# Fitting an antibody Fv to a Streptomyces IPT/TIG domain

This site on an IPT/TIG domain-containing protein from Streptomyces asks an antibody to handle several kinds of chemistry at once. Acidic side chains lie near aromatic ones, methionine and leucine offer nonpolar surface, and a glycine-rich stretch presents little but backbone.

Target sequence: MMTMSLQIDSIDPAQGKQGDQVTLTGTLLRAQALRWGEEEWEEGQWEGGGSKPGEAEIYFTVPEGEGTIQVVAVNGDEQSNAVEFTYV

Starting Fv: VH: QVQLVQSGAEVKKPGASVKVSCKGSGYTFTDSDIHWVRQAPGQRLEWIGEIFPLISYAKYNQKFKGRVTLTVDISASTAYMELSSLRSEDTAVYYCARVAYEDDGTALDIWGQGTLVTVSS VL: DVVMTQSPLSLPVTPGEPASISCRSSQSRLANILAKFLNWYLQKPGQSPQLLIYGASNRASGVPDRFSGSGSGTDFTLKISRVEAEDVGVYYCMQMLKRPATFGQGTKVEIK

The structures and binding effects described here, however plausible, are computed predictions and not measurements. Numbering runs sequentially along each chain. Binder residues are marked heavy or light, and unmarked residues belong to the target. Each variant is built on the template, meaning the best design so far.

## Heavy F52V and Y57R, light K36L

Heavy F52 and heavy Y57 rest against L29, the tyrosine also covers R30, and light K36 forms a salt bridge with E57. Checked in silico, these swaps look like a severe downgrade. The model cannot place the variant reliably, so there are no new contacts to read. Losing aromatic packing and a charge pair together is a plausible cause.

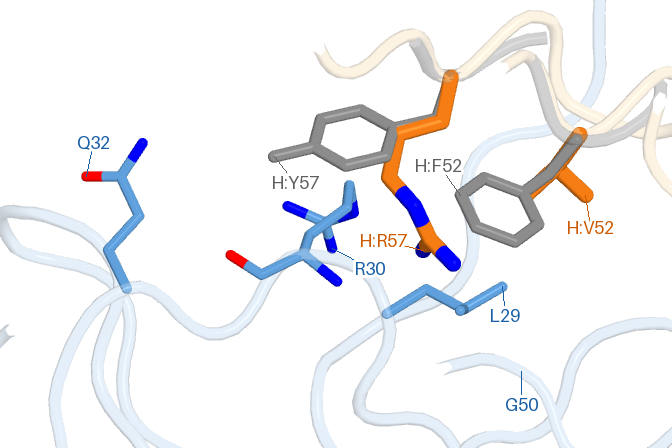
Heavy Y57R and F52V are laid onto the earlier pose near L29, R30, Q32 and G50, with old side chains gray, new ones orange and target residues blue. Here and below, any dashes link polar atoms that lie close in one sampled model; the text follows the consensus of the predictions, so the two can differ.

## Heavy I55V, light K36R and R99K

Heavy I55 contacts M4, L29 and R30, light K36 pairs with E57, and light R99 grazes G48 and G49. Benchmarked against the template, the variant ranks higher for predicted binding, and all three swaps carry forward. The valine keeps only L29, the arginine preserves the salt bridge, and light K99 hydrogen-bonds to the G48 backbone. That bond may outweigh the lost packing, since backbone is the only polar partner a glycine offers.

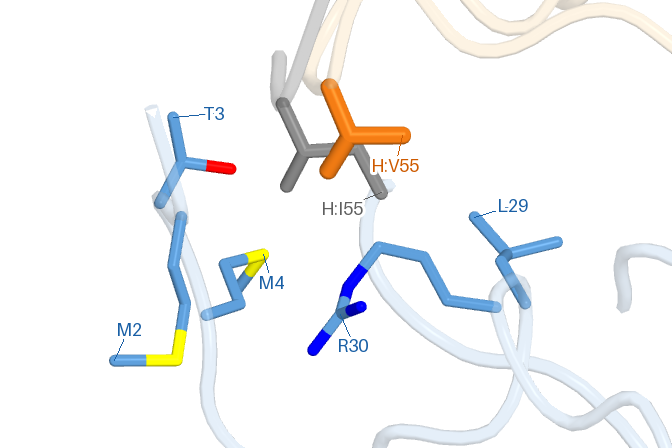
Heavy I55V is shown with M4, L29 and R30.

## Heavy K59V, light L97Y

Heavy K59 brushes L29 and G48, while light L97 in CDR-L3 leans on Y59. Following these swaps, the modelled complex shows badly impaired binding. The valine finds no stable partner, the tyrosine only skims E47, and the pose shifts, shedding contacts with P53, G44 and F60. The ring may be too bulky for the leucine's place.

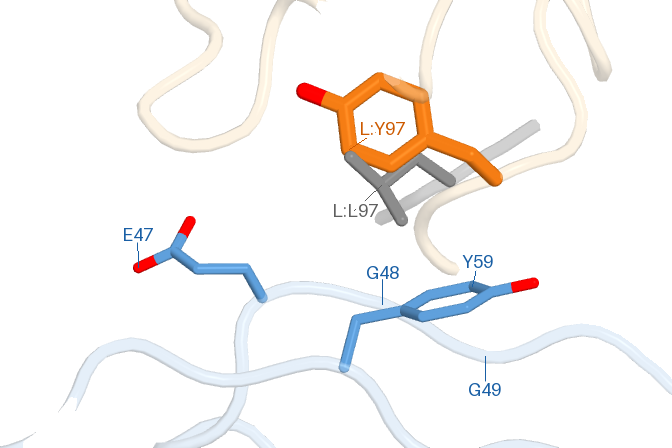
Light L97Y is shown with E47, G48, G49 and Y59.

## Heavy V55Q, light F37I

Heavy V55 sits against L29, and light F37 against Y59. On computation, this pair looks like a major step down, with no dependable pose. I suspect that a polar amide suits the L29 patch poorly, or that isoleucine cannot replace a flat ring against Y59.

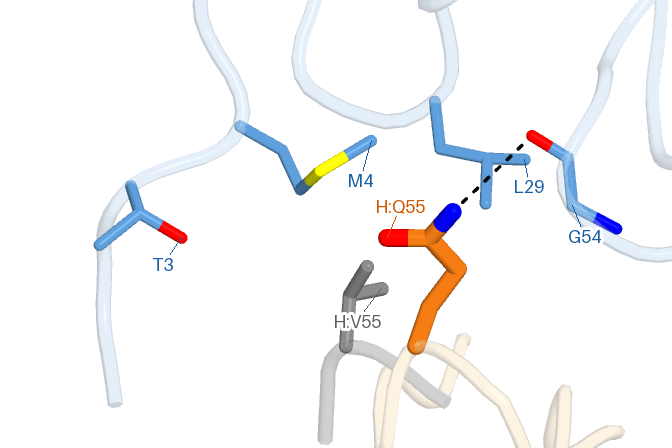
Heavy V55Q appears beside T3, M4, L29 and G54.

## Heavy D33Q and V55I, light R29S

Heavy D33 grazes G50, heavy V55 contacts L29, and light R29 hydrogen-bonds to the G44 backbone. Set against the template, the variant ranks lower for predicted binding. The isoleucine regains M4 and R30 and the glutamine just reaches S51, but light S29 holds nothing. Serine is probably too short to reach G44, a loss that could mask any benefit from the isoleucine.

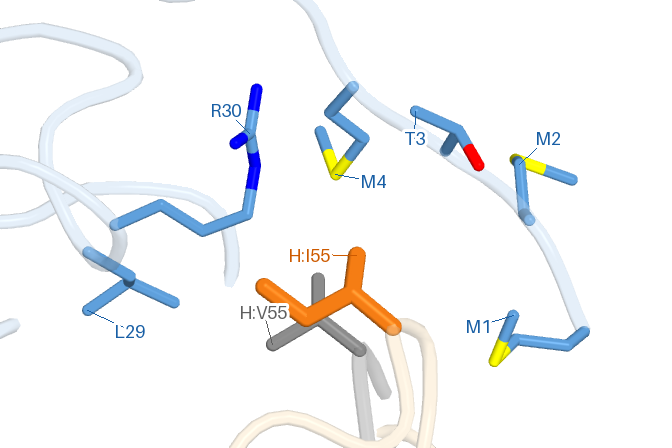
Heavy V55I is drawn with M1 through M4, L29 and R30.

## Light L97I and K99R

Light L97 contacts Y59, and light K99 bonds to the G48 backbone. After these conservative swaps, the complex shows weaker predicted binding. The isoleucine still meets Y59, but the arginine merely brushes G49. Heavy K59 gains a salt bridge to E43, while contacts with P53, G44 and Q21 disappear. The missing G48 bond is a likely part of the cost.

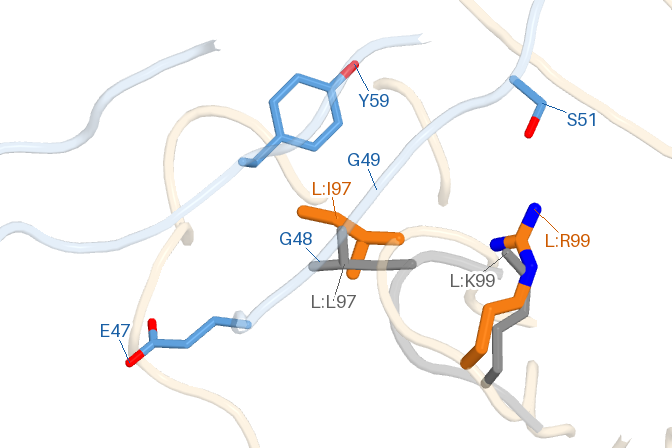
Light L97I and K99R are shown near E47, G48, G49 and Y59.

## Heavy F52M and Y101K

Heavy F52 covers L29, and heavy Y101 in CDR-H3 lies along G50 and S51. Tested in silico, the variant looks like a much poorer binder. No trustworthy pose emerges. Both swaps trade a rigid ring for a flexible chain, which may remove surfaces that seat the heavy chain.

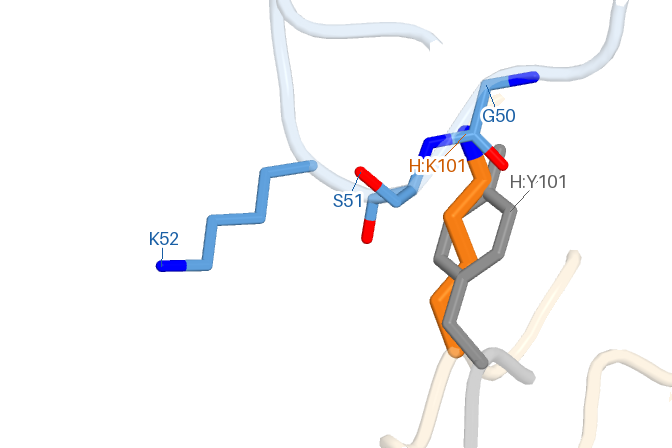
Heavy Y101K is shown with G50, S51 and K52.

## Heavy L54Y, light F37E

Heavy L54 lightly meets P53 and G54, while light F37 rests on Y59. Compared with the template, this variant ranks far lower for predicted binding. Its placement is uncertain. A carboxylate seems a poor substitute for a ring on a face that already carries E47 and E57, though the added tyrosine could also contribute.

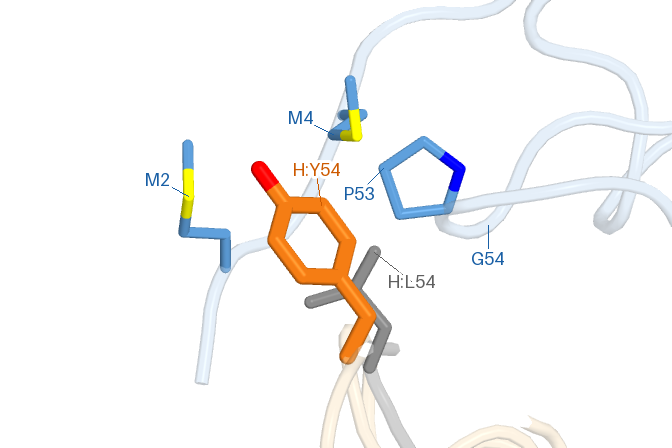
Heavy L54Y appears with M2, M4, P53 and G54.

## Light N32W and L97H

Light N32 skims Q21, and light L97 contacts Y59. With both swaps in place, modelled binding falls sharply. Yet the tryptophan covers Q21 and Y59 and hydrogen-bonds to T61, and the histidine meets E47 and Y59. Other contacts rearrange, with heavy D31 leaving P53 and light R29 releasing G44. The local gains may come at the expense of the wider fit.

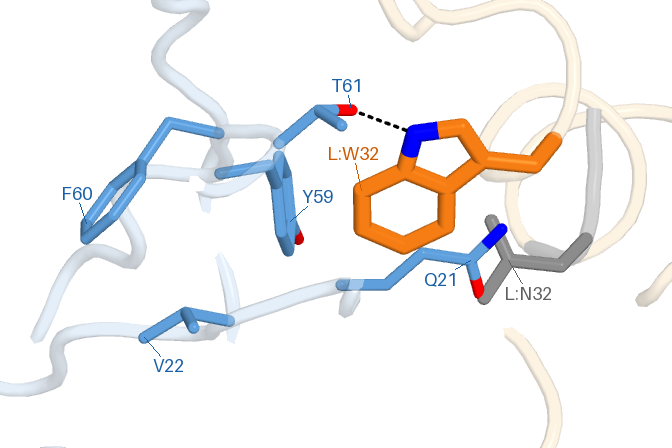
Light N32W is drawn with Q21, Y59, F60 and T61.

## Light R36Y, K98N and K99N

Light R36 and light K98 form salt bridges with E57 and E47 respectively, and light K99 bonds to the G48 backbone. In silico, this set looks like a large downgrade. Both asparagines hydrogen-bond with E47, but the tyrosine has no lasting contact and the salt bridges are gone. Stripping so much positive charge opposite an acidic surface is the likely problem.

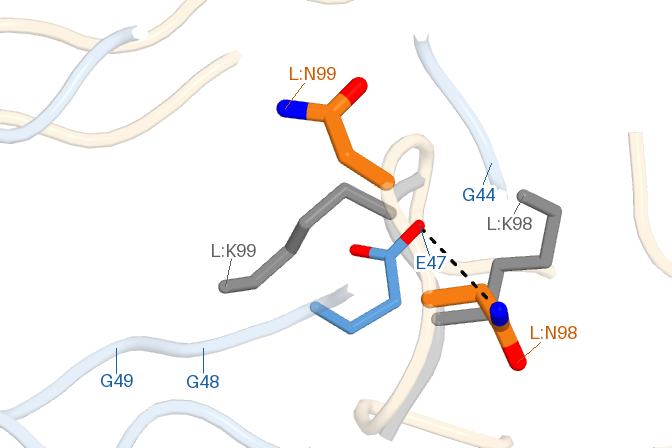
Light K98N and K99N are shown with G44, E47, G48 and G49.

## Heavy E102Y and T106I

Neither of these CDR-H3 residues makes a persistent target contact. Benchmarked against the template, the variant ranks higher for predicted binding and replaces it. Heavy Y102 still holds nothing and heavy I106 only grazes G50, while heavy L54 settles onto P53 and light L30 leaves Q21. Direct contacts do not explain the gain. Removing a negative charge near an acidic target, or steadying the loop, might.

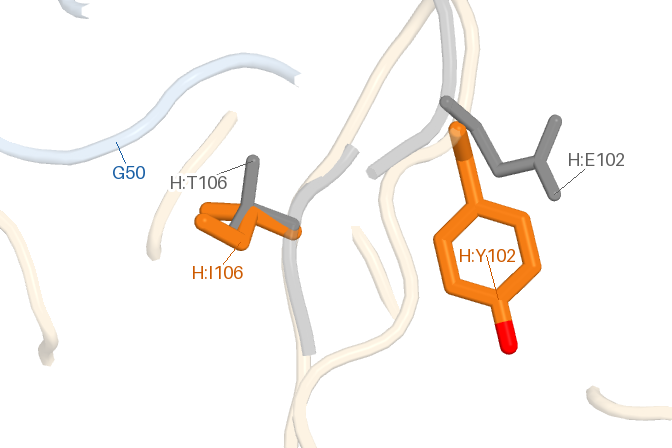
Heavy T106I and E102Y are shown with G50.

## Heavy V55I, light K98H

In this template heavy V55 touches M4, and light K98 lies against E47 in a salt bridge. Following the swaps, the complex shows improved predicted binding, and both are kept. The isoleucine spans M2, M4, L29 and R30, and the histidine stays against E47 with a hydrogen bond. Backbone hydrogen bonds also appear between heavy K59 and L29 and between light K99 and E47. Fuller nonpolar packing may help, and the lysine's salt bridge appears replaceable here.

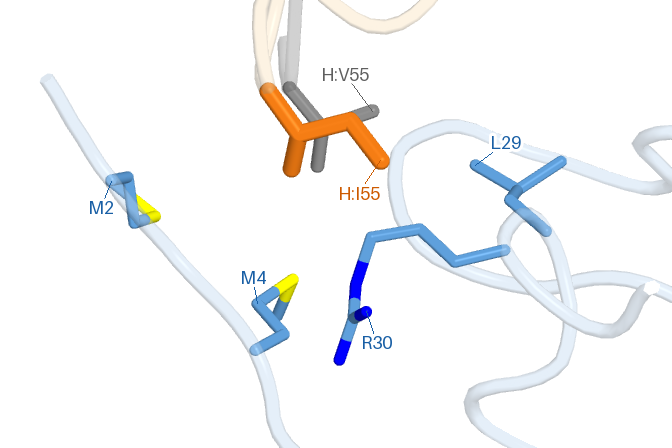
Heavy V55I is shown among M2, M4, L29 and R30.

## Heavy D31R, light I33E and L97M

Heavy D31 contacts P53, light I33 contacts Q21 and Y59, and light L97 contacts E47 and Y59. Checked computationally, the trio looks like a steep loss. The arginine scarcely reaches P53, and the glutamate bonds to Q21 while staying on Y59. The methionine keeps E47 and gains a main-chain bond to G48 but leaves Y59. Poorer nonpolar cover of Y59, with an acid beside it, may be responsible.

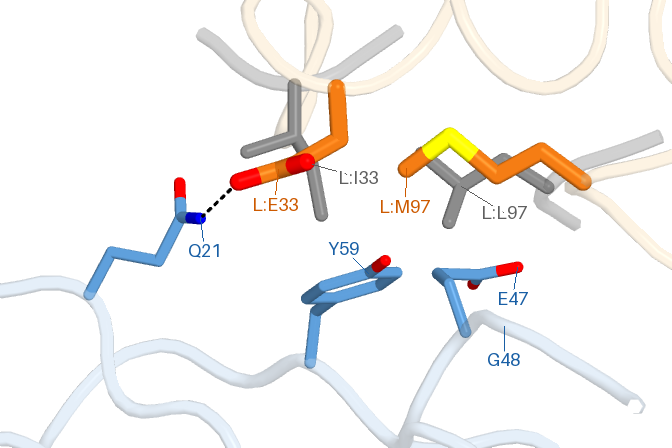
Light L97M and I33E appear with Q21, E47, G48 and Y59.

## Light N32E and F37Y

Light N32 brushes Q21, and light F37 lies against Y59. Next to the template, this variant ranks much lower for predicted binding. The glutamate settles against Q21, and the tyrosine keeps Y59 while adding a hydrogen bond to it, so the contacts do not account for the drop. Extra negative charge or the cost of burying a hydroxyl are possibilities.

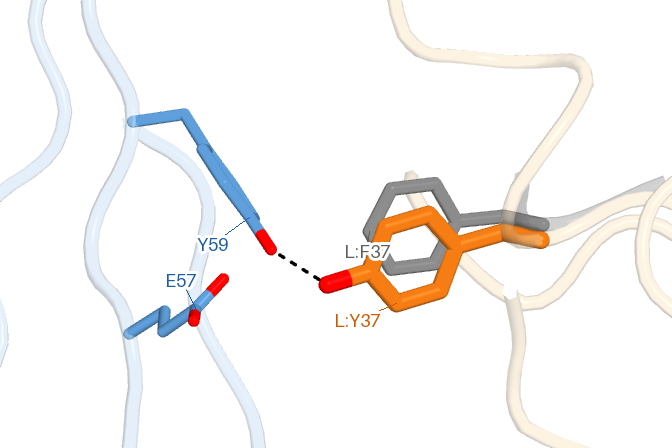
Light F37Y is drawn with E57 and Y59.

## Heavy D33T, L54N and Y101Q

Heavy D33 has no regular partner here, heavy L54 grazes M2, and heavy Y101 lies across G50, S51 and K52. Once these are swapped, the modelled complex shows impaired binding. The threonine skims S51, the asparagine meets P53, and the glutamine hydrogen-bonds to S51, while heavy I55 loses M4. The polar bonds probably fail to repay the lost packing.

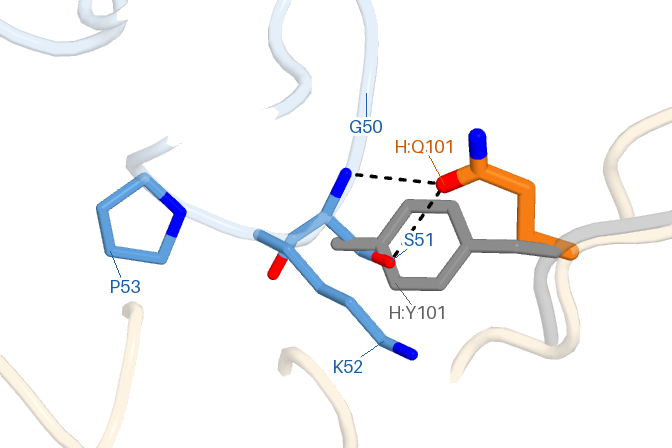
Heavy Y101Q is shown along G50, S51, K52 and P53.

## Heavy F52N, light L30M and L97I

Heavy F52 contacts L29, light L30 sits among E47, Y59 and F60, and light L97 meets E47 and Y59. Evaluated in silico, the combination looks far weaker. The asparagine keeps L29 and the methionine adds W46, but the isoleucine drops E47 and heavy K59 loses its bond to L29. A small amide likely covers L29 less well than a ring, and the isoleucine's branching may fit poorly.

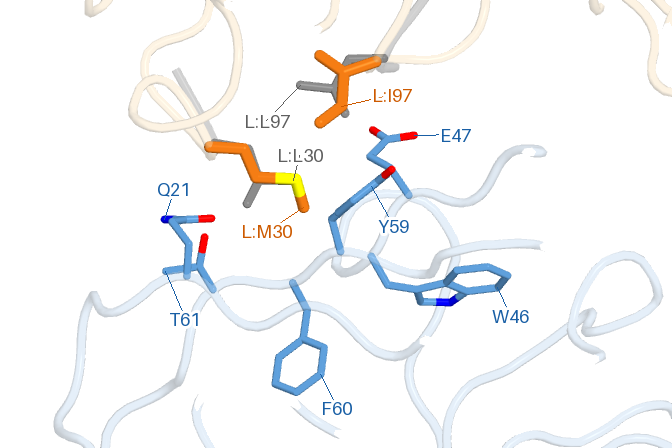
Light L30M and L97I are shown with W46, E47, Y59 and F60.

## Light I33Y and L97H

Both residues touch Y59, with light I33 also on Q21 and light L97 on E47. Judged against the template, the variant ranks far lower for expected binding. The model settles on no convincing pose. Rings may crowd a space around Y59 that suits aliphatic side chains.

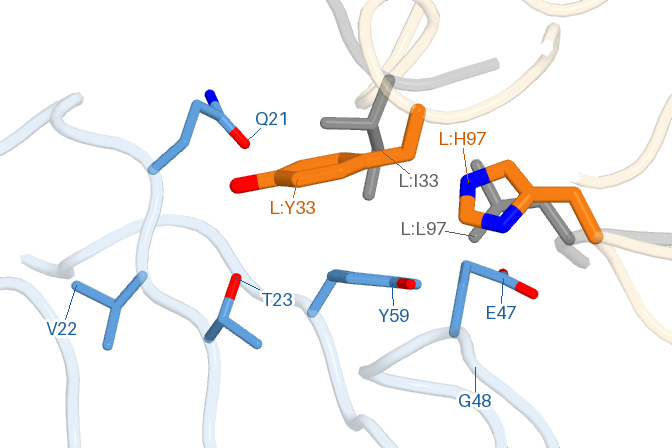
Light I33Y and L97H appear near Q21, E47 and Y59.

## Heavy I55L and Y101W

Heavy I55 spans M2, M4, L29 and R30, and heavy Y101 covers G50 through K52. Following these swaps, the complex shows reduced predicted binding. The tryptophan extends to P53 and bonds to the G50 backbone, but the leucine gives up M2 and R30, and heavy Y57 loses a hydrogen bond to Q32. The losses in CDR-H2 may outweigh whatever the larger ring adds.

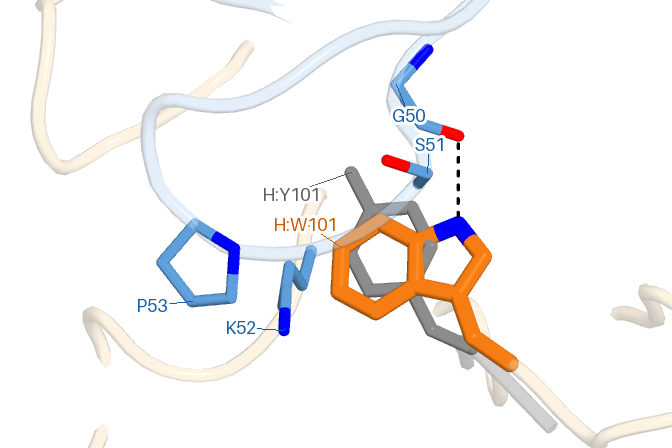
Heavy Y101W is drawn along G50, S51, K52 and P53.

## Heavy E102Y and T106I with light K36R, K98H and R99K

The best design carries these five swaps, with heavy I55 back to its starting identity. Its modelled interface is confident, and its predicted binding is far better than that of the starting Fv.

Final Fv: VH: QVQLVQSGAEVKKPGASVKVSCKGSGYTFTDSDIHWVRQAPGQRLEWIGEIFPLISYAKYNQKFKGRVTLTVDISASTAYMELSSLRSEDTAVYYCARVAYYDDGIALDIWGQGTLVTVSS VL: DVVMTQSPLSLPVTPGEPASISCRSSQSRLANILARFLNWYLQKPGQSPQLLIYGASNRASGVPDRFSGSGSGTDFTLKISRVEAEDVGVYYCMQMLHKPATFGQGTKVEIK

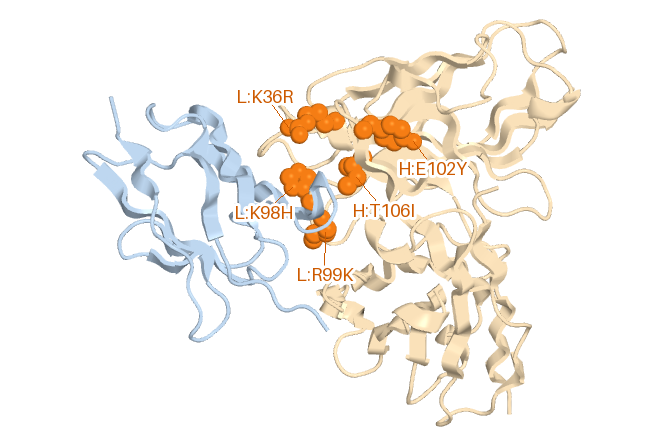
The final complex is shown with the target pale blue, the binder pale orange and the side chains that differ from the start as orange spheres.

## What this target wants

Because the swaps always come in groups, each positional preference is an inference. On the light chain, the predictions favor nonpolar cover for Y59 from light L30, I33, F37 and L97, and every variant that alters this cluster fares worse. Around it they favor cations and hydrogen-bond donors: light R36 for E57, light R29 for G44 and E47, light H98 for E47, and light K99 for the G48 backbone.

On the heavy chain, they favor rings at heavy F52 and Y57 against L29 and R30, with heavy I55 reaching across to M2 and M4, though valine is tolerated there. Heavy Y101 supplies a flat surface along G50 to K52, and the uncharged pair heavy Y102 and I106 seems to help indirectly.

The predictions argue against adding acids or bulk around Y59, replacing interface rings with small or flexible side chains, and removing several light-chain cations at once. They favor a new hydrogen bond only where the existing packing and charge match are largely preserved.